Designing a minibinder against a head-tail adaptor protein

The target was a head-tail adaptor protein from Alphaproteobacteria.

Target sequence: MRAGKLDRLITIEEGKEVIDGHGGVTFVWSKFADLRAQIVQASTEEFIRAYGALDETIIIFRTHYIDGVATSHRVVFQGEPFNVKELKEIGRRVGLEIRCVRQA

Starting binder: SYFMEIMDFFNAVVRGDIEEVTEEDVERILRMFRQLSPRERRLIIKPVRELARLLPDEPFFKEMLEKLEAQ

Computed backbone of the complex, before any changes:
């Protein structure tokens, strides 16, 4: 992982259900981590075909390794939320690739 | 394929692996783009539009989008 290429800022958020005073359930996102990241890829022919969706934007972020990130998290970048679809460890706890989808 | 060459080039730009995009580079991309099917063109334009919006500090994608849409 080249440290000089981690020039974007992302926030990883985790969700939790919150029960209100009337028995209703709302979903709240809270900060899990702030990370510096490199954008390494946006939408490829192979990836689009695998998901069968032409109007999805797929962005892969590369970061330093951090424990505890899961596909139940989301990424906020430039104020916009992205769903985490896949996580890939790079090396042995050296880096992390986060495959994200922004739905239209 | 021309599709993959175009996408490889755009991904190299987004990674910061290309120090300078020349006029010759842009014309080569446009020549390849003109050979693509309508479906392949859509698959190129969608991520370019998102990158132009998400990366305001990188003028390449906004400028490239304008050229691609003029084809």
């Amino acid at each position: 992982m080249r440290a000089g290429k981690l020039d974007r800022l992302i926030t990883i958020e985790e969700g939790k259900e919150v029960i209100d005073g009337h028995g209703g359930v709302t979903f709240v996102w809270s900060k899990f981590a702030d990370l510096r990241a490199q954008i390494v890829q946006a939408s490829t022919e192979e990836f689009i075909r695998a998901y069968g969706a032409l109007d999805e934007t797929i962005i892969i972020f590369r970061t330093h390794y951090i424990d505890g990130v899961a596909t139940s998290h989301r990424v906020v970048f430039q104020g916009e939320p992205f769903n985490v679809k896949e996580l890939k460890e790079i090396g042995r706890r050296v880096g992390l690739e986060i495959r994200c989808v922004r739905q239209a | 394929s021309y599709f993959m060459e175009i996408m490889d080039f755009f991904n190299a730009v987004v990674r910061g692996d290309i120090e300078e995009v020349t006029e010759e580079d842009v014309e080569r991309i446009l020549r390849m783009f003109r050979q693509l099917s309508p479906r392949e063109r859509r698959l190129i334009i969608k991520p370019v539009r998102e990158l132009a919006r998400l990366l305001p500090d990188e003028p390449f994608f906004k400028e490239m989008l304008e050229k691609l849409e003029a084809q």

All structures and changes in binding described here were predicted, not measured.

The first round changed binder leucine 54, in helix 3, to tyrosine. Given this substitution, the model expected greatly diminished binding. Leucine had rested against the target's Phe77 and Phe82, with a backbone hydrogen bond to Gln78. The variant could not be placed reliably, perhaps because this hydrophobic patch could not accommodate a long ring with a polar tip. Leucine stayed.

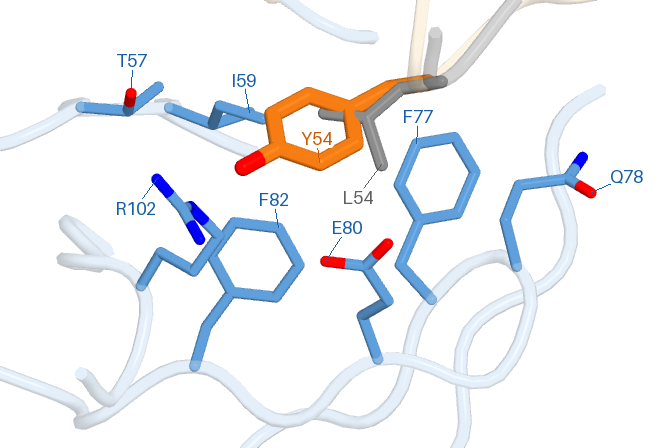
Leucine 54 (gray) to tyrosine (orange), with target residues including Phe77, Gln78 and Phe82 in blue. Throughout, dashed lines are the polar contacts of just the one model drawn; the description keeps to bonds found in a majority of the models.

Round two changed proline 47, also in helix 3, to leucine. The bottom line was much improved predicted binding. Proline had touched the target's Ser43, while leucine covered Ala42 as well, and probably suited the helix better. The binder shifted, losing some contacts but gaining salt bridges from its Arg42 and Lys46 to target Glu46 and Asp55, respectively. This became the best design so far.

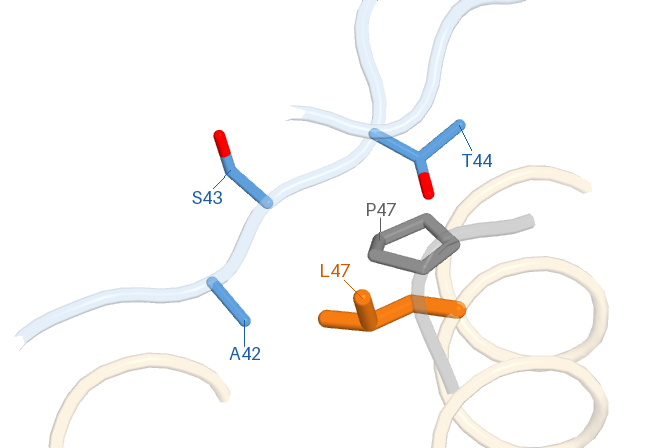
Proline 47 to leucine, beside target Ala42, Ser43 and Thr44.

Round three changed leucine 51, a turn further along, to phenylalanine. With this substitution, affinity was expected to fall sharply. The ring kept leucine's contact with target Ala42 and reached Ile59, but the binder moved, losing both new salt bridges and its Leu47 contact with Ala42. The added bulk seemed to displace the helix, and leucine was retained.

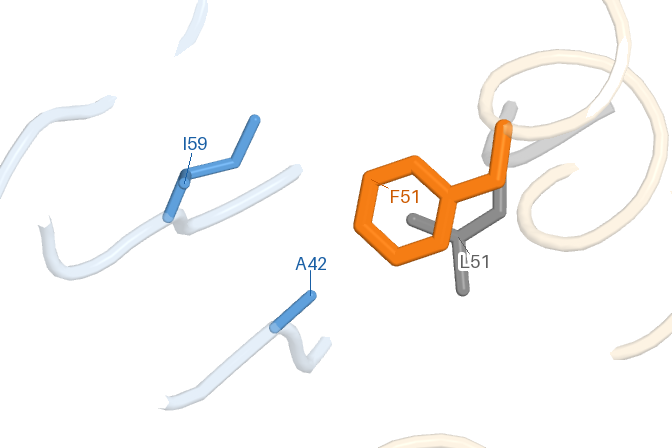
Leucine 51 to phenylalanine, beside target Ala42 and Ile59.

Round four changed leucine 54 to phenylalanine. Next to the best design so far, this variant was predicted to bind far worse. The ring added target Ile59 to leucine's partners, Phe77, Glu80 and Phe82. However, the same two salt bridges disappeared, along with a hydrogen bond from binder Arg15 to the target's Val40 backbone. Even without tyrosine's hydroxyl, a ring apparently fitted poorly.

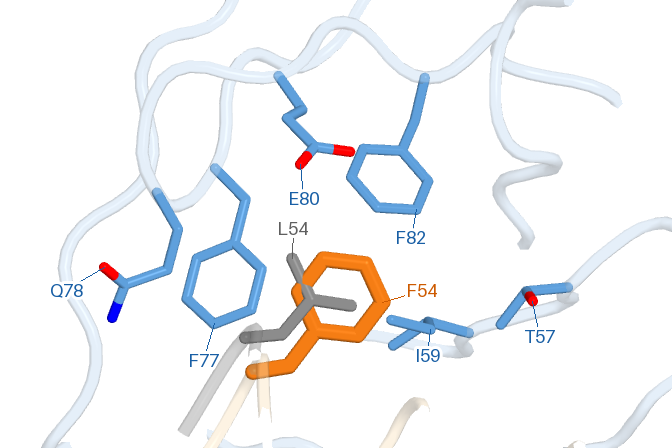
Leucine 54 to phenylalanine, among target Ile59, Phe77, Glu80 and Phe82.

Round five combined aspartate 17 to glutamate, in a loop, with arginine 39 to lysine and isoleucine 44 to alanine, in helix 3. The prediction placed this variant above the best design so far. Lysine preserved arginine's salt bridge to target Glu46 and also lay against that residue. Position 17 lost a faint contact with target Lys5, and position 44 had no steady partner before or after. Binder Leu43 gained contacts with target Thr44 and Asp55, although the Lys46 salt bridge was lost. No substitution could be credited individually, and all three were carried forward.

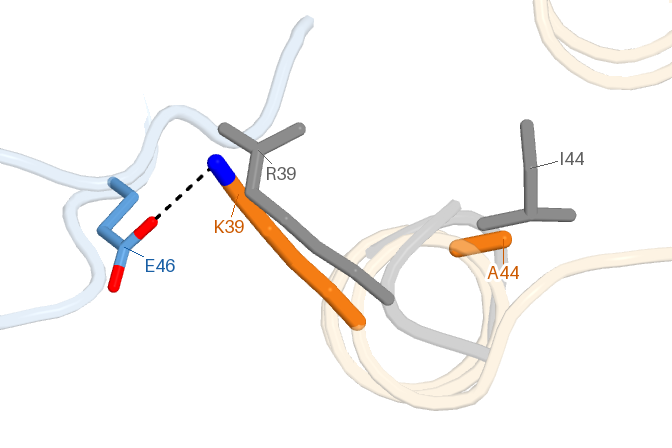
Arginine 39 to lysine and isoleucine 44 to alanine, with target Glu46.

Round six changed leucine 47 to alanine. The model expected binding to be greatly diminished. Leucine had covered target Ala42 and Ser43, whereas the variant had no dependable bound arrangement. A lone methyl group was probably too short to fill that space, so leucine remained.

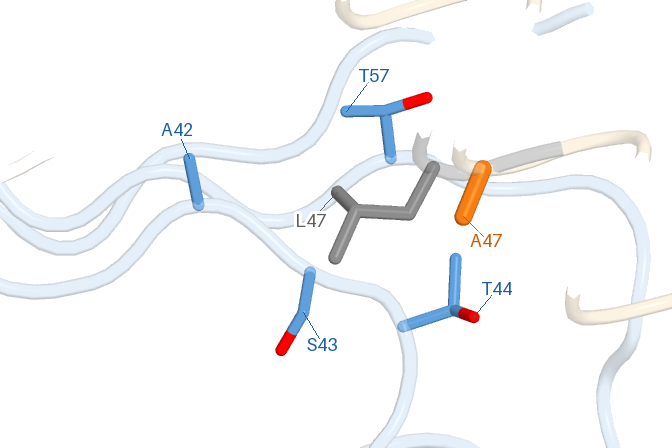
Leucine 47 to alanine, near target Ala42, Ser43 and Thr44.

Round seven combined lysine 39 to isoleucine, arginine 42 to tyrosine and, in a loop, aspartate 57 to glutamine. The result was much poorer predicted binding. Binder Lys39 had paired with target Glu46, Arg42 with Glu46 and Asp55, and Asp57 with Arg8. With all three charges removed, the model found no convincing complex. The salt bridges likely mattered collectively, though their separate contributions were unresolved. The set was discarded.

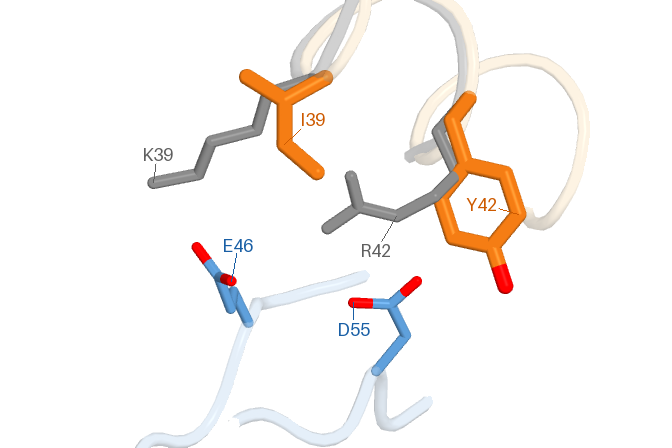
Arginine 42 to tyrosine and lysine 39 to isoleucine, laid onto the earlier design's pose beside target Glu46 and Asp55.

Round eight changed leucine 47 to phenylalanine. Should the binder carry this substitution, its affinity was expected to drop steeply. The ring gave up target Ala42 and Ser43 and only grazed Thr44. Binder Lys46 regained its salt bridge, but Lys39 and Arg42 lost theirs to target Glu46. With alanine apparently too small and phenylalanine too bulky, leucine was kept.

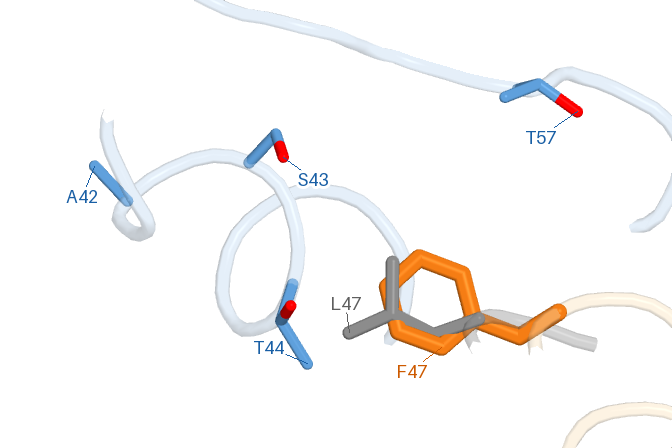
Leucine 47 to phenylalanine, near target Ala42, Ser43 and Thr44.

Round nine tried leucine 51 to phenylalanine on the updated design. Compared with the best design so far, it was predicted to bind far worse. The ring touched only target Ala42, as leucine had. The binder shifted, separating its Asn11 from target Gln41 and its Lys39 from target Glu46. Displacement in both backgrounds suggested limited room at this position.

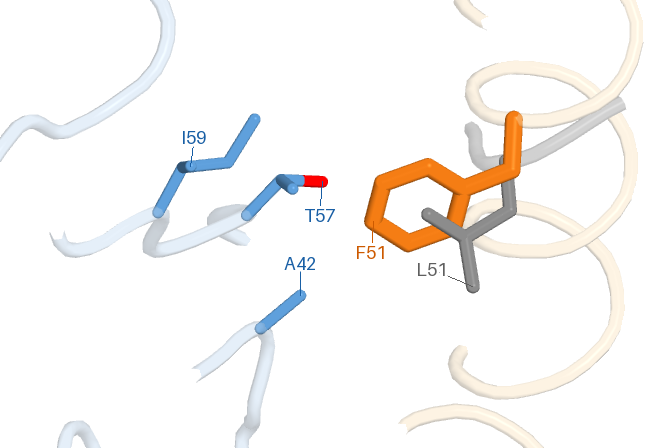
Leucine 51 to phenylalanine, near target Ala42, Thr57 and Ile59.

Round ten combined tyrosine 2 to lysine in helix 1, leucine 43 to isoleucine in helix 3, and glutamate 58 to aspartate in a loop. The prediction put the variant far below the best design so far. Position 2 still had no steady partner, and Asp58 gained a salt bridge to target Arg8. Isoleucine kept target Thr44 but lost leucine's contacts with Glu45 and Asp55, and the shifted binder lost both Arg42 salt bridges. Branching near the backbone may have hurt at position 43, but that substitution was not tested alone. None was kept.

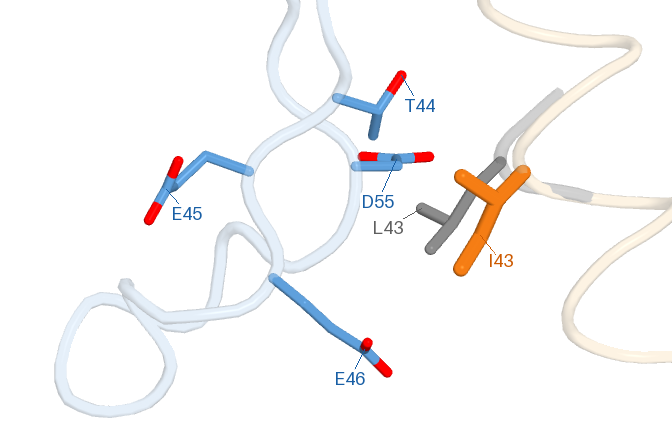
Leucine 43 to isoleucine, beside target Thr44, Glu45, Glu46 and Asp55.

Round eleven changed asparagine 11, in helix 1, to glutamine. Given this substitution, the model expected much weaker binding. Both amides lay against target Gln41 and hydrogen bonded to the Ala42 backbone. Keeping that bond with a longer side chain may have forced the accompanying shift. Despite new contacts elsewhere, binder Arg42 lost target Asp55 and binder Leu43 lost target Thr44. Asparagine stayed.

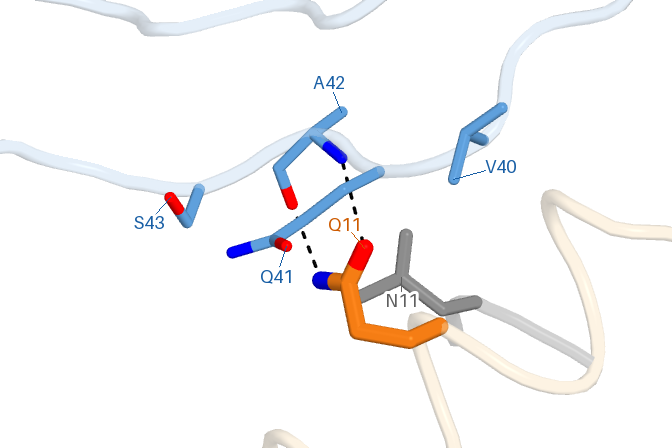
Asparagine 11 to glutamine, beside target Gln41 and Ala42.

Round twelve combined glycine 16 to glutamine, in a loop, with glutamate 50 to isoleucine and leucine 54 to tryptophan, in helix 3. The bottom line was far poorer predicted binding. Gln16 merely brushed target Asp7 and Arg8. Ile50 still touched target Thr57 but could not keep glutamate's salt bridge to Arg102. Tryptophan spread over target Thr57, Ile59, Phe77 and Phe82 and hydrogen bonded to Glu80, yet binder Leu43 lost target Thr44 and Asp55. The rejection was consistent with the other rings at position 54, though blame could not be assigned.

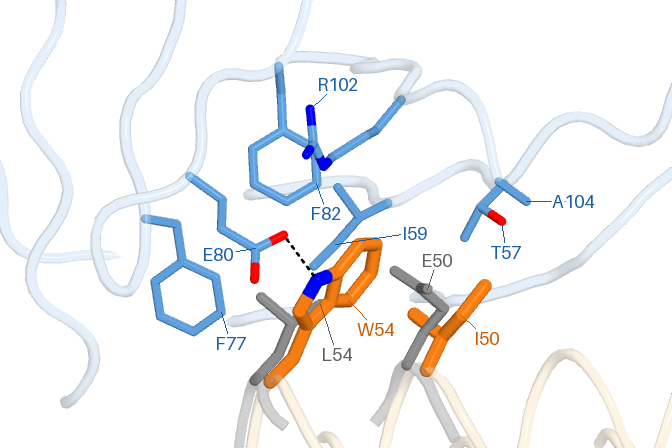
Leucine 54 to tryptophan and glutamate 50 to isoleucine, near target Thr57, Phe77, Phe82 and Arg102.

Round thirteen changed glutamate 50 to aspartate. With this substitution, affinity was expected to rise. The shorter acid gave up the salt bridge to target Arg102 but added a hydrogen bond to Thr57, which it continued to touch. Binder Lys46 gained contact with target Glu56, while also approaching the like charge of Arg102. A well-placed hydrogen bond apparently outweighed the lost ion pair, and this became the best design so far.

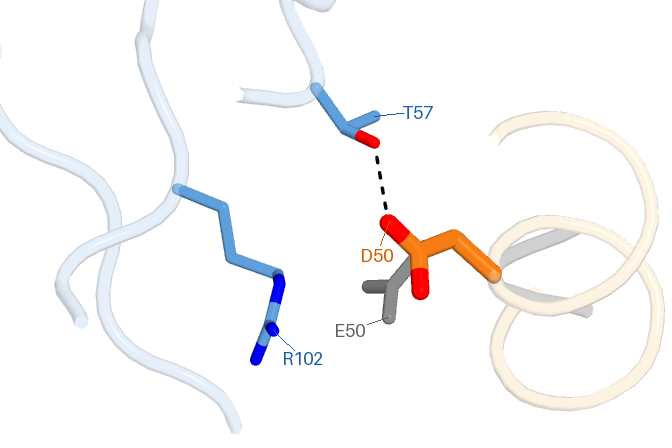
Glutamate 50 to aspartate, with target Thr57 and Arg102.

Round fourteen changed leucine 54 to isoleucine. Next to the best design so far, the variant was predicted to bind worse. Isoleucine retained target Phe77 and Glu80 but lost Phe82. Because the two side chains are the same size, shape was the likely cause, and leucine stayed.

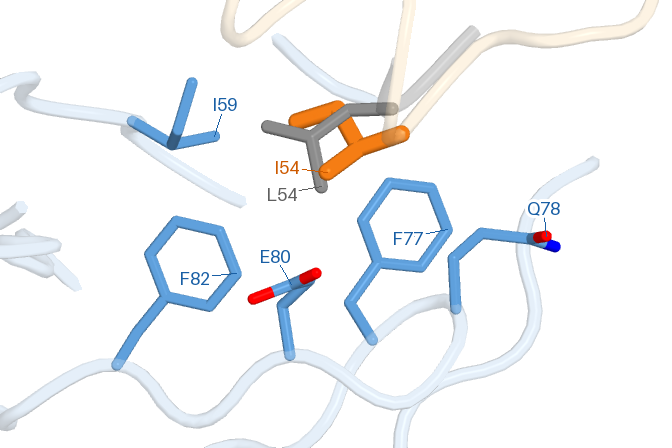
Leucine 54 to isoleucine, among target Phe77, Glu80 and Phe82.

Round fifteen combined lysine 46 to methionine, leucine 54 to isoleucine and, in the adjoining loop, leucine 55 to alanine. The prediction placed this variant well below the best design so far. Lys46 had lain against target Thr44, Asp55 and Glu56, and both leucines against Phe77. No reliable complex emerged. Isoleucine alone had cost less, so removing the charge, shortening Leu55, or both probably added to the loss.

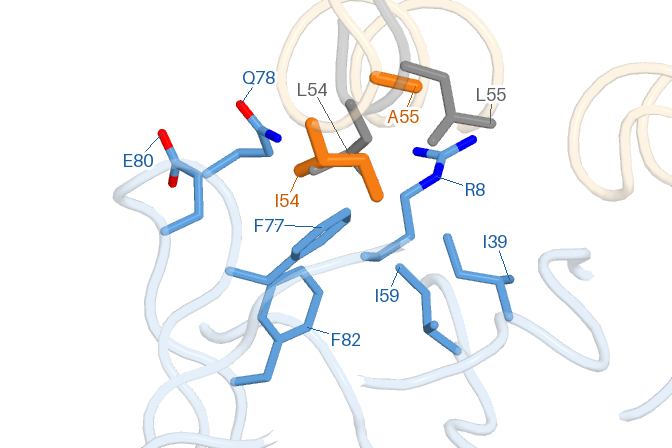
Leucine 54 to isoleucine and leucine 55 to alanine, near target Phe77 and Phe82.

Round sixteen changed valine 14, in helix 1, to alanine. The model expected greatly diminished binding. Valine had nestled against target Ile39, whereas alanine only skimmed Arg8. New contacts from binder Asn11, Arg15 and Leu55 apparently could not replace this hydrophobic pairing, and valine was retained.

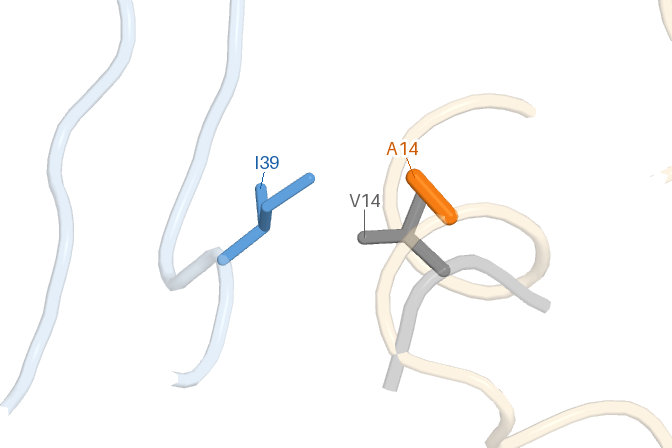
Valine 14 to alanine, beside target Ile39.

Round seventeen changed leucine 43 to glutamine. The bottom line was essentially unaffected predicted binding. Glutamine kept the contact and backbone hydrogen bond with target Thr44, lost Glu45, and hydrogen bonded to Asp55 where leucine had simply touched it. That bond may have offset the losses, which included the salt bridge from binder Arg42 to target Glu46. With no clear gain, leucine stayed.

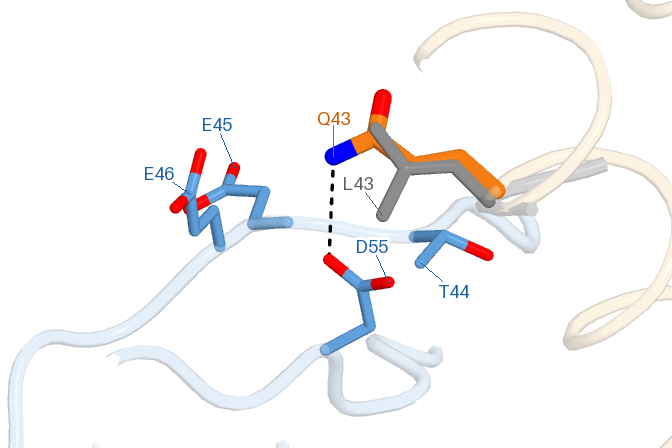
Leucine 43 to glutamine, beside target Thr44, Glu45, Glu46 and Asp55.

The best design overall came from round thirteen. It carried glutamate 17, lysine 39, alanine 44, leucine 47 and aspartate 50, had a confidently modelled interface, and was predicted to bind far better than the starting design.

Final binder: SYFMEIMDFFNAVVRGEIEEVTEEDVERILRMFRQLSPKERRLAIKLVRDLARLLPDEPFFKEMLEKLEAQ

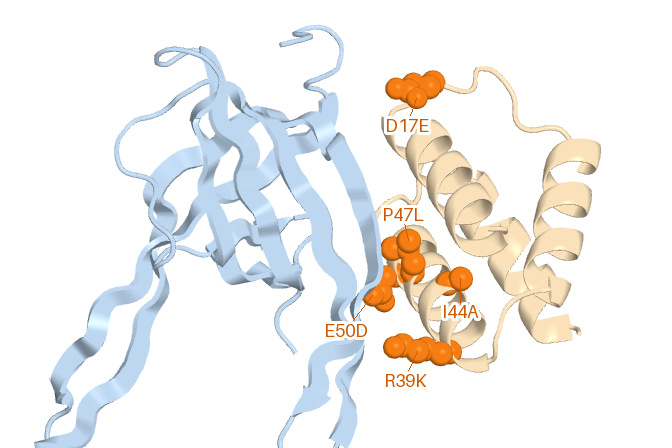
The final complex, with the target pale blue, the binder pale orange and side chains that differ from the start as orange spheres.

Against this target's strands, the predictions favored closely fitted aliphatic side chains: binder Val14 on target Ile39, Leu47 on Ala42 and Ser43, Leu51 on Ala42, and Leu54 on Phe77 and Phe82. They preferred short polar residues at positions 11 and 50, with asparagine bonding to the target's Ala42 backbone and aspartate to its Thr57. Position 43 accepted leucine or glutamine. Positive charges at 39 and 42, facing target Glu46 and Asp55, and a negative charge at 57, facing Arg8, were supported as a group.

The predictions argued against rings at 47, 51 and 54, alanine at 14 or 47, isoleucine at 54 and a longer amide at 11. They favored side chains that kept the whole interface seated over larger ones that gained local contacts at its expense.